Q: How can an antibody grip a helical surface where lysines and aspartates crowd around a few nonpolar side chains? That is the problem at this site on the antibiotic biosynthesis monooxygenase from Rhodobacterales.

The target sequence is: MYARITPYKMKPGSKDAAMKIMDKLKDQIMALPGQHSFLNVLDDKAGSGYVVSTTELSETSPETAEKIKGLWANFASYIEGQPQAHSFEVLADWKR

The starting antibody Fv is: VH: EVKLVESGGGLVQPGGSLRLACATSGFTFSDYQMSWVRQPPGKALEWLGFIKSKAFGETTEYSASVKGRFTISRDNSQSSLYLQMNTLRAEDSATYYCARSPKGGFDNIAYWGQGTLVTVSA VL: DIVMTQSPSSLAVSAGEKVTMNCKSSQSLRKRGEYLDKLAWYQQKPGQSPKLLIYWADDRASGVPDRFTGSGSGTDFALTISSVQAEDLAVYYCKQSYSGFTFGGGTKLEIK

Predicted complex (target, then binder):
């Protein structure tokens, strides 16, 4: 199990609009090859957030990378800059 | 062009079985959730069930009215959807529609076929 | 199981009039932790297959005229046609997608 973690910066006042867009993309996100789970967290006061996506695949194909880039493009008006993903190995994933 | 063409409708006696097919073209069939919906003459639409896309394991859900009697299946290599109907009753008489989800959204039905008529009569 | 109730069952109006039809679900159509109401509206003209008009309560499908407006949340939803035209003669169905699908009984719109 691997994780793709993407830090992002939310523009002031953009939370509600971004959440609505995110919900509309749920099926596309969860249909990505190997996609296992998706967690999006935000410190609204600081505007700092992280998307944590877990996958069964150790690497992202060029085709999947292009789909992910297209998904992020929906948020261009609501985030600052271009978020860059970082890859990790999941060492533990516990759920109650 | 997205096309959905139902076939296999006709007359059948109560207690009988019938298999409907839906031939599809114009889209990557395995990427989409597919539904069967029926409409008795002059009555409301009734959803029967759906089968999820390949990415979501092709699992099925059914309405309570047909669960246990009807089976939805798909053949992604032939881009075809099927409905096996067993233990048919007079109240199963309806036009049966094949239906496809929108791109990227499985809550809805974006495309419908023209329907095939099933009549269950003694 | 979710029950979808539409009202009125039928209505007749003159071209150019504003109409509102209602859809009520037996439970909220918004899942916990989600923003979208799982409610859609479909139009079925005489002799035709249904057509998606509105999804997620208030989003128009591609090609749907802006005279069609979806509204409401939770359990109470409405479809409004701001200026009815002759081609709007149809039965209108709401549908939940919270758990499986369920259509309402329909509202028949007639043009005088």
């Amino acid at each position: 199990m691997y994780a793709r973690i993407t830090p992002y910066k939310m523009k002031p006042g953009s939370k509600d609009a971004a959440m609505k867009i995110m919900d509309k993309l749920k099926d596309q996100i969860m249909a990505l090859p190997g996609q296992h789970s998706f967690l999006n967290v935000l410190d609204d006061k600081a505007g700092s957030g992280y998307v944590v996506s877990t996958t069964e695949l150790s690497e992202t194909s060029p085709e999947t990378a292009e789909k992910i880039k297209g998904l992020w493009a929906n948020f261009a008006s609501y985030i600052e800059g271009q978020p860059q993903a970082h890859s990790f190995e999941v060492l533990a994933d516990w759920k109650r | 062009e997205v096309k959905l063409v139902e076939s296999g409708g006709g007359l059948v006696q109560p207690g009988g079985s019938l298999r409907l097919a839906c031939a599809t073209s114009g889209f990557t069939f395995s990427d989409y959730q597919m539904s069967w919906v029926r409409q008795p003459p002059g009555k409301a639409l009734e959803w029967l069930g759906f089968i999820k896309s390949k990415a979501f394991g092709e699992t099925t859900e059914y309405s309570a009215s047909v669960k246990g009697r009807f089976t939805i299946s798909r053949d992604n290599s032939q881009s075809s959807l099927y409905l096996q109907m067993n233990t048919l009753r007079a109240e199963d008489s309806a036009t049966y529609y094949c239906a496809r989800s929108p791109k990227g959204g499985f809550d809805n039905i974006a495309y419908w076929g023209q329907g095939t008529l099933v009549t269950v009569s003694a | 199981d979710i029950v979808m109730t539409q009202s009125p069952s039928s209505l007749a109006v003159s071209a150019g009039e504003k109409v509102t039809m209602n859809c009520k679900s037996s439970q909220s159509l918004r899942k916990r932790g989600e923003y979208l109401d799982k409610l859609a509206w479909y139009q079925q003209k005489p002799g035709q297959s249904p057509k998606l008009l509105i999804y997620w309560a208030d989003d128009r499908a591609s090609g749907v005229p802006d005279r069609f407006t979806g509204s409401g949340s939770g359990t109470d939803f409405a479809l409004t046609i701001s200026s009815v035209q002759a081609e709007d003669l149809a039965v209108y169905y709401c549908k939940q997608s919270y758990s499986g699908f369920t259509f309402g009984g329909g509202t028949k719109l007639e043009i005088k």

A: It has to complement both kinds of charge while covering exposed hydrocarbon. All structures and outcomes here are model predictions, untested by experiment. Numbering is sequential along each chain, and "heavy" and "light" mark antibody residues. Each candidate is compared with the reference, the best design so far.

Q: How does heavy F56M stack up against the reference on predicted binding?

A: Behind it. Heavy Phe56, in CDR-H2, rests against target Met30 and Ala31, whereas the methionine candidate has no reliable placement. A flexible chain may cover this nonpolar patch less well than a ring.

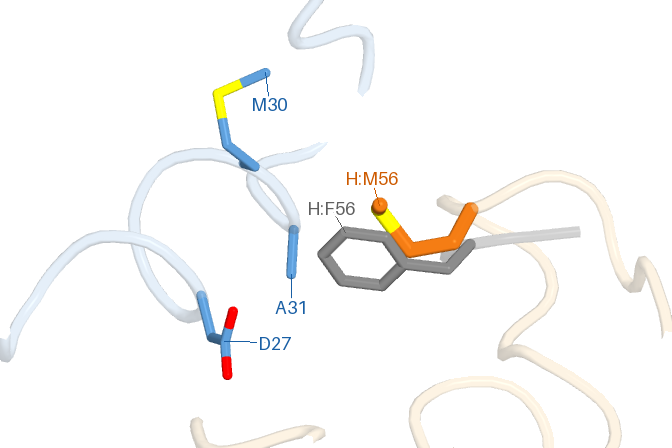
Heavy F56M, with the old side chain gray, the new one orange, and target Asp27, Met30 and Ala31 blue. The close-ups each come from a single predicted structure, whose polar contacts are dashed; the description keeps to bonds found in a majority of the models.

Q: Does light Y35F reduce affinity?

A: Yes, predicted affinity falls. Light Tyr35, in CDR-L1, lies against target Lys20 and makes a backbone hydrogen bond to target Asp23. With phenylalanine the pose becomes uncertain, suggesting that the hydroxyl matters.

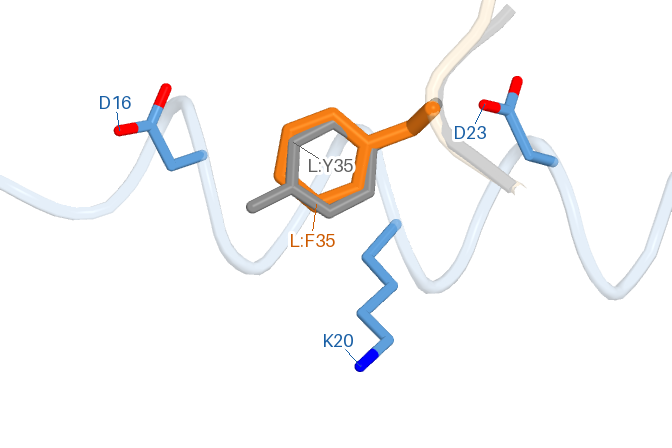
Light Y35F laid onto the reference pose, with target Asp16, Lys20 and Asp23.

Q: Up, down, or flat: binding after light L36D?

A: Down, in the prediction. Light Leu36, in CDR-L1, nestles among target Lys20, Asp23 and Lys24. Aspartate yields no dependable pose, perhaps because it gives up nonpolar contact with the lysine stems.

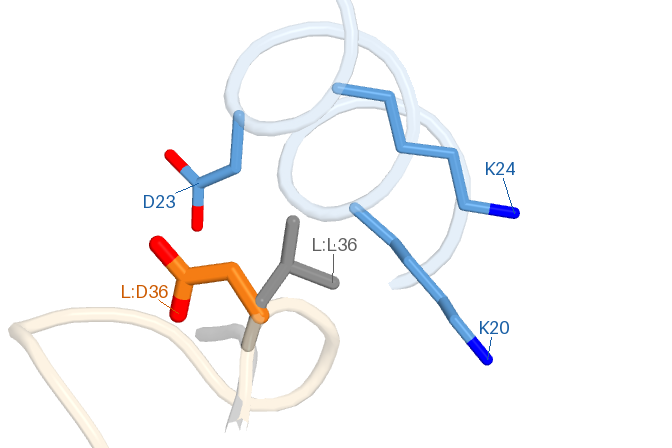
Light L36D laid onto the reference pose, with target Lys20, Asp23 and Lys24.

Q: Would light Y35L make the binder better?

A: Probably not; it looks worse. The complex is too uncertain to tell whether the contacts with target Lys20 and Asp23 survive. Hydrophobic bulk alone seems insufficient here.

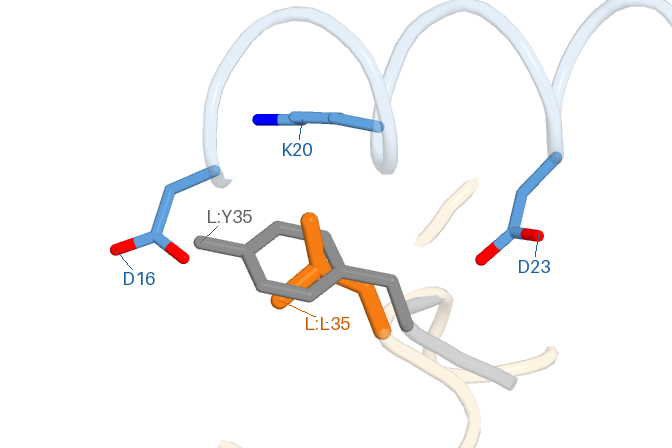
Light Y35L laid onto the reference pose, with target Asp16, Lys20 and Asp23.

Q: How does light L36K compare with the reference?

A: It is predicted to trail, with no clear binding arrangement. Lysine could in principle pair with target Asp23, but would probably also face repulsion from target Lys20 and Lys24.

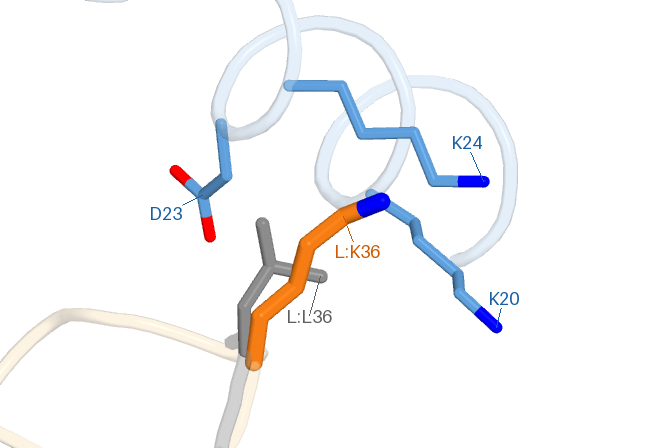
Light L36K laid onto the reference pose, with target Lys20, Asp23 and Lys24.

Q: Does heavy G104L/light D59N reduce affinity?

A: Yes, modelled affinity drops. Heavy Gly104, in CDR-H3, only grazes target Asp27 and Gln28, while light Asp59, in CDR-L2, forms a salt bridge with target Lys24. The new pose is unresolved. Neutralizing the bridge is a plausible cost, but either mutation could be responsible.

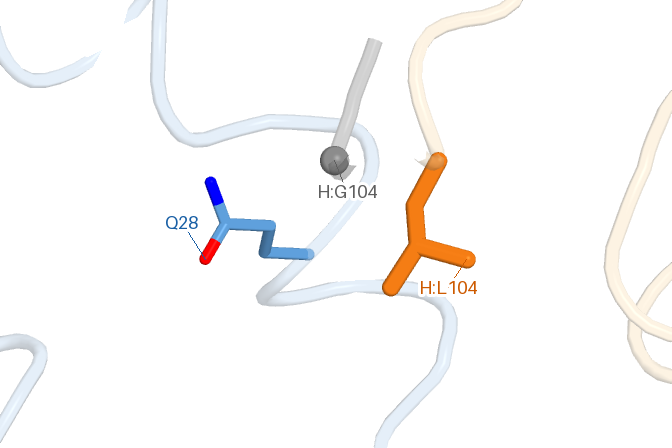
Heavy G104L with target Gln28.

Q: Is binding up, down, or flat after light D59K?

A: Predicted to go down, with no trustworthy pose. The acidic partner of target Lys24 becomes positive, presumably turning attraction into repulsion.

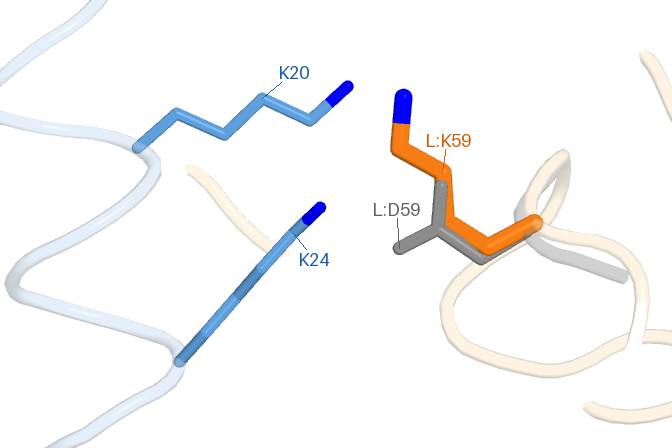
Light D59K laid onto the reference pose, with target Lys20 and Lys24.

Q: Would heavy F56D/G104E improve the binder?

A: Probably not; it looks worse, and its placement is unclear. It removes the ring covering target Met30 and Ala31 and adds two acids near target Asp27. Either change could hurt.

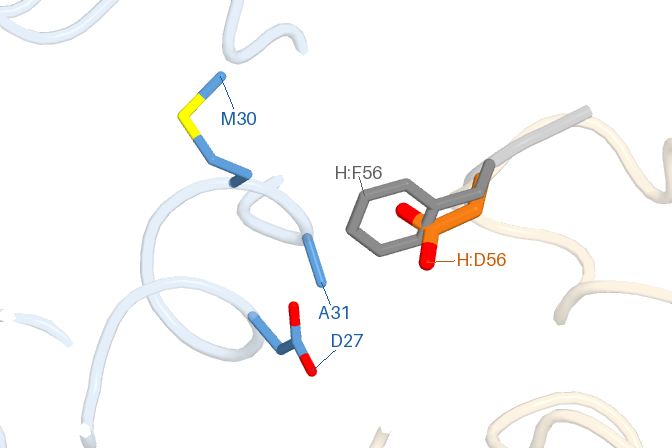
Heavy F56D laid onto the reference pose, with target Asp27, Met30 and Ala31.

Q: How does heavy G104A stack up?

A: Behind the reference in predicted binding. Adding just a methyl group near target Asp27 and Gln28 leaves the pose in doubt. Glycine's faint contacts do not explain why.

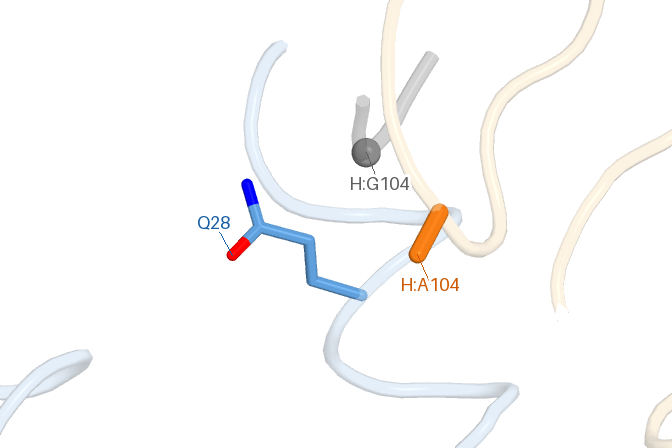
Heavy G104A laid onto the reference pose, with target Gln28.

Q: Does light Y35D/L36I lower affinity?

A: Yes, it is expected to, and no convincing pose emerges. An acid arrives near target Asp23, while isoleucine reshapes the side chain that meets target Lys20 and Lys24. This candidate cannot separate the two effects.

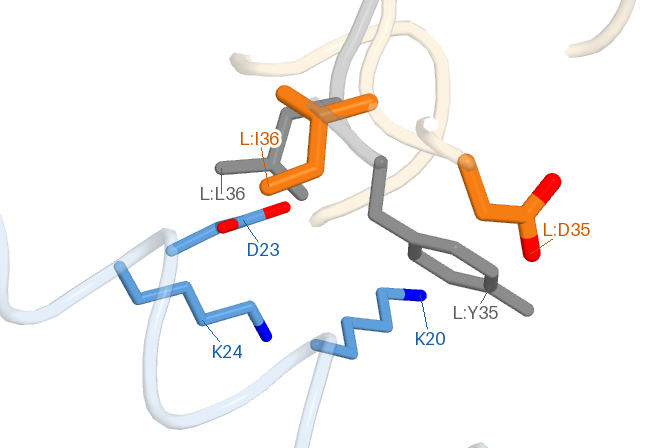
Light Y35D/L36I laid onto the reference pose, with target Lys20, Asp23 and Lys24.

Q: Up, down, or flat after light L36R?

A: Predicted binding is down, with the new contacts undetermined. Both signs of charge now fare poorly here, suggesting that the stems of target Lys20 and Lys24 prefer a nonpolar neighbor.

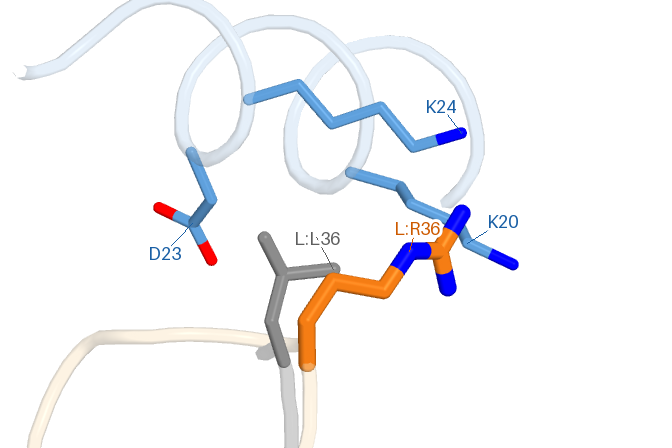
Light L36R laid onto the reference pose, with target Lys20, Asp23 and Lys24.

Q: Would heavy F56Y make the binder better?

A: Probably not; it looks worse. The ring remains, yet the docking becomes unreliable. A hydroxyl may be hard to accommodate beside target Met30 and Ala31.

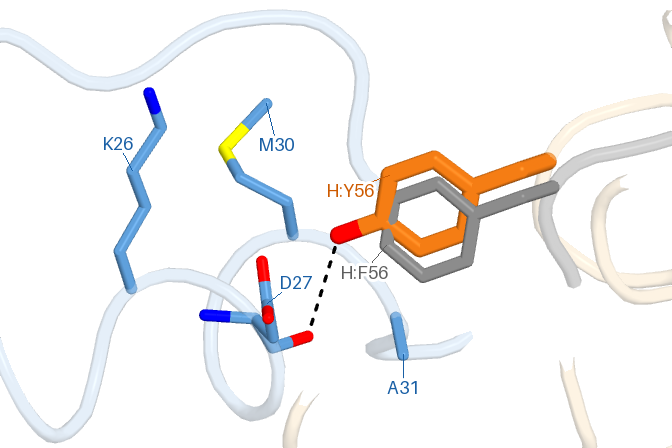
Heavy F56Y with target Lys26, Asp27, Met30 and Ala31.

Q: Where does light E34D stand on predicted binding?

A: Roughly level, so it is not kept. Light Glu34, in CDR-L1, forms a salt bridge with target Lys26. The shorter aspartate loses it and sits near the like charge of target Asp23. These contacts do not explain the lack of a penalty.

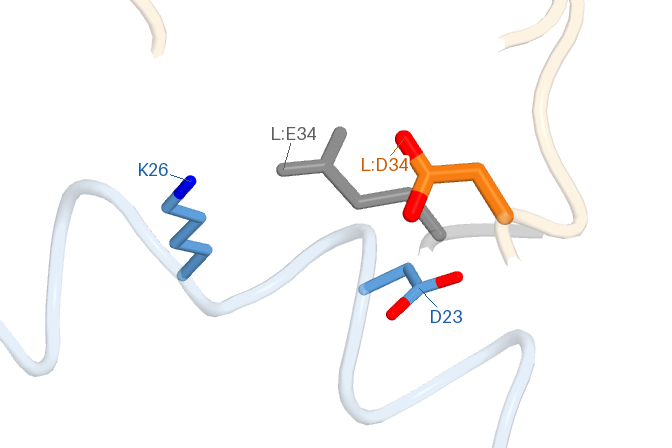
Light E34D with target Asp23 and Lys26.

Q: Does light D58E reduce affinity?

A: No, predicted affinity seems steady. Neither acid at this CDR-L2 position makes a lasting target contact, which may be why length matters little. The reference stays.

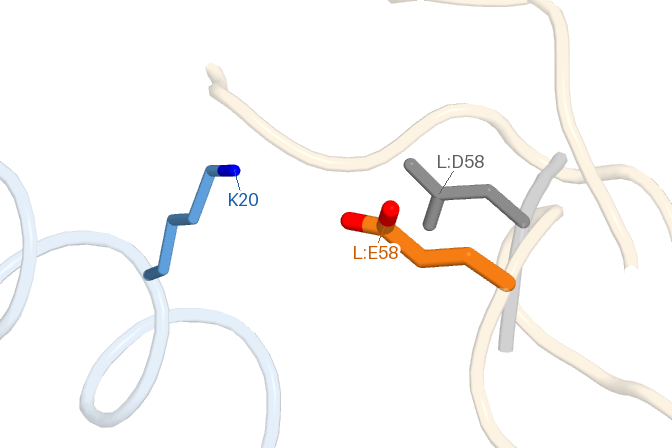
Light D58E with target Lys20.

Q: Which way does binding go with light Y35D alone?

A: Down, by prediction, so this mutation hurts even without light L36I. No firm pose results. Losing the ring against target Lys20 and adding charge near target Asp23 are both plausible causes.

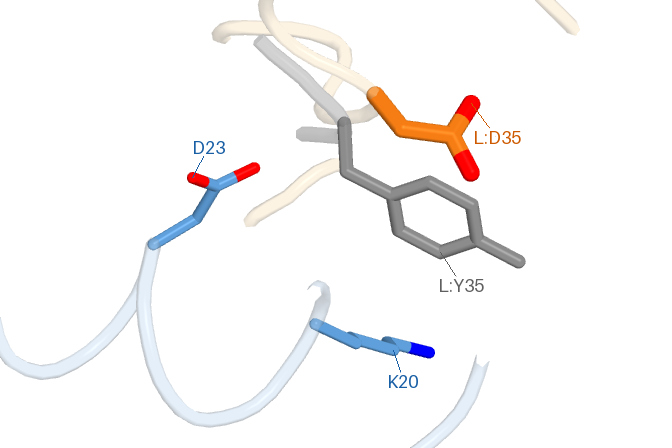
Light Y35D laid onto the reference pose, with target Lys20 and Asp23.

Q: Would heavy G105Q improve the binder?

A: Probably, yes, and it becomes the reference. Glutamine at this CDR-H3 position only brushes target Asp27, as glycine does. Heavy Asp107 also comes close to that same acid, which is normally unfavorable, so the contacts leave the gain unexplained.

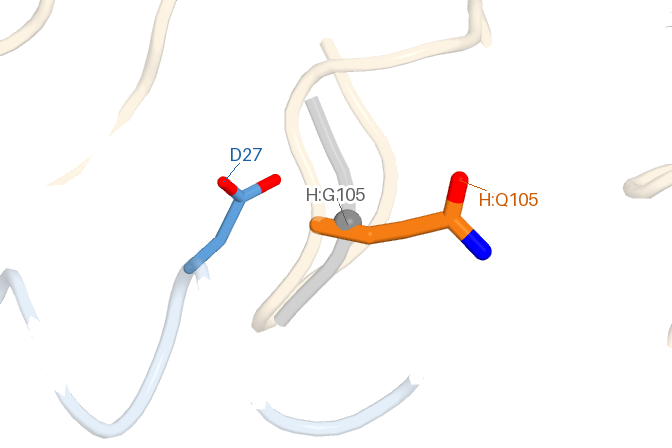
Heavy G105Q with target Asp27.

Q: How does light Y35T stack up against this reference?

A: Ahead in predicted binding, and it is carried forward with heavy G105Q. Before the mutation, light Tyr35 lies against target Asp16, Met19 and Lys20 and hydrogen-bonds to Asp16. Of these, threonine keeps only Met19, but it retains the backbone hydrogen bond to target Asp23 and adds another hydrogen bond to that residue. Given the results with phenylalanine, leucine and aspartate, a neutral side chain with a hydroxyl seems to suit this position.

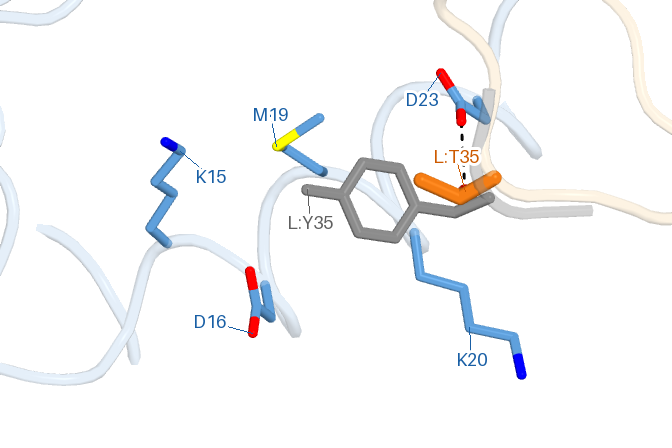
Light Y35T with target Asp16, Met19, Lys20 and Asp23.

Q: Does heavy G104Y/F106N reduce affinity?

A: No, predicted affinity rises, and both mutations are kept. Heavy Tyr104 spreads over target Asp27, Gln28 and Ala31, where glycine offers almost nothing. Heavy Asn106 preserves phenylalanine's packing and backbone hydrogen bond with target Asp27, and heavy Asp107 no longer sits near that acid. Broader packing and less repulsion may both help, but neither mutation can be credited alone.

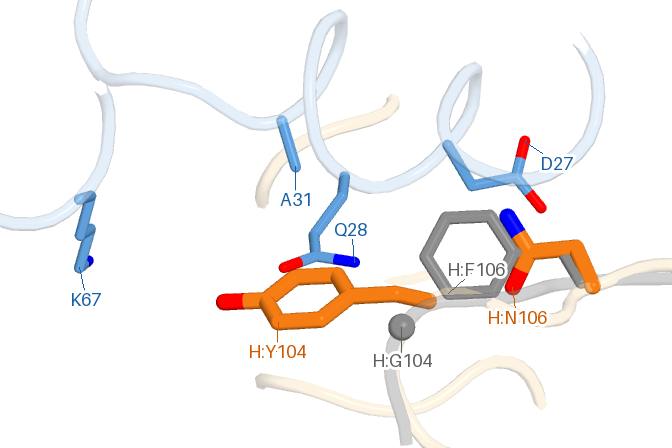
Heavy G104Y/F106N with target Asp27, Gln28, Ala31 and Lys67.

Q: Which design is best overall?

A: The one combining heavy G104Y/G105Q/F106N with light Y35T. It is predicted to bind far better than the start, and its interface is modelled with confidence.

Its sequence is: VH: EVKLVESGGGLVQPGGSLRLACATSGFTFSDYQMSWVRQPPGKALEWLGFIKSKAFGETTEYSASVKGRFTISRDNSQSSLYLQMNTLRAEDSATYYCARSPKYQNDNIAYWGQGTLVTVSA VL: DIVMTQSPSSLAVSAGEKVTMNCKSSQSLRKRGETLDKLAWYQQKPGQSPKLLIYWADDRASGVPDRFTGSGSGTDFALTISSVQAEDLAVYYCKQSYSGFTFGGGTKLEIK

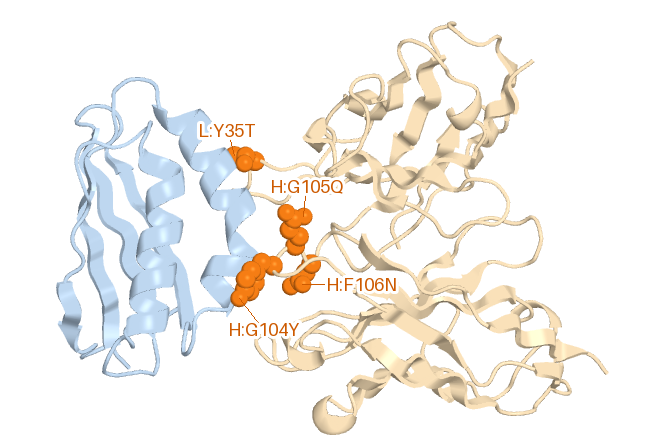
The final complex, with the target pale blue, the binder pale orange, and side chains that differ from the start as orange spheres.

Q: What does this target want from a binder?

A: On the heavy chain, the predictions favor nonpolar cover for target Met30 and Ala31, supplied by heavy Phe56 with help from heavy Ala55. Around target Asp27 they favor the uncharged, polar combination of heavy Tyr104, Gln105 and Asn106.

On the light chain, they favor a small hydroxyl-bearing residue, Thr35, for target Asp23. Light Leu36 and Trp56 provide hydrophobic contact with target Lys24, while light Asp59 pairs with its charge. Light Glu34 pairs with target Lys26, though that bridge seems less important.

They disfavor charge at light 36, lysine at light 59, and acidic or purely hydrophobic replacements at light 35. They also argue against alanine at heavy 104 and against replacing heavy Phe56, even with methionine or tyrosine.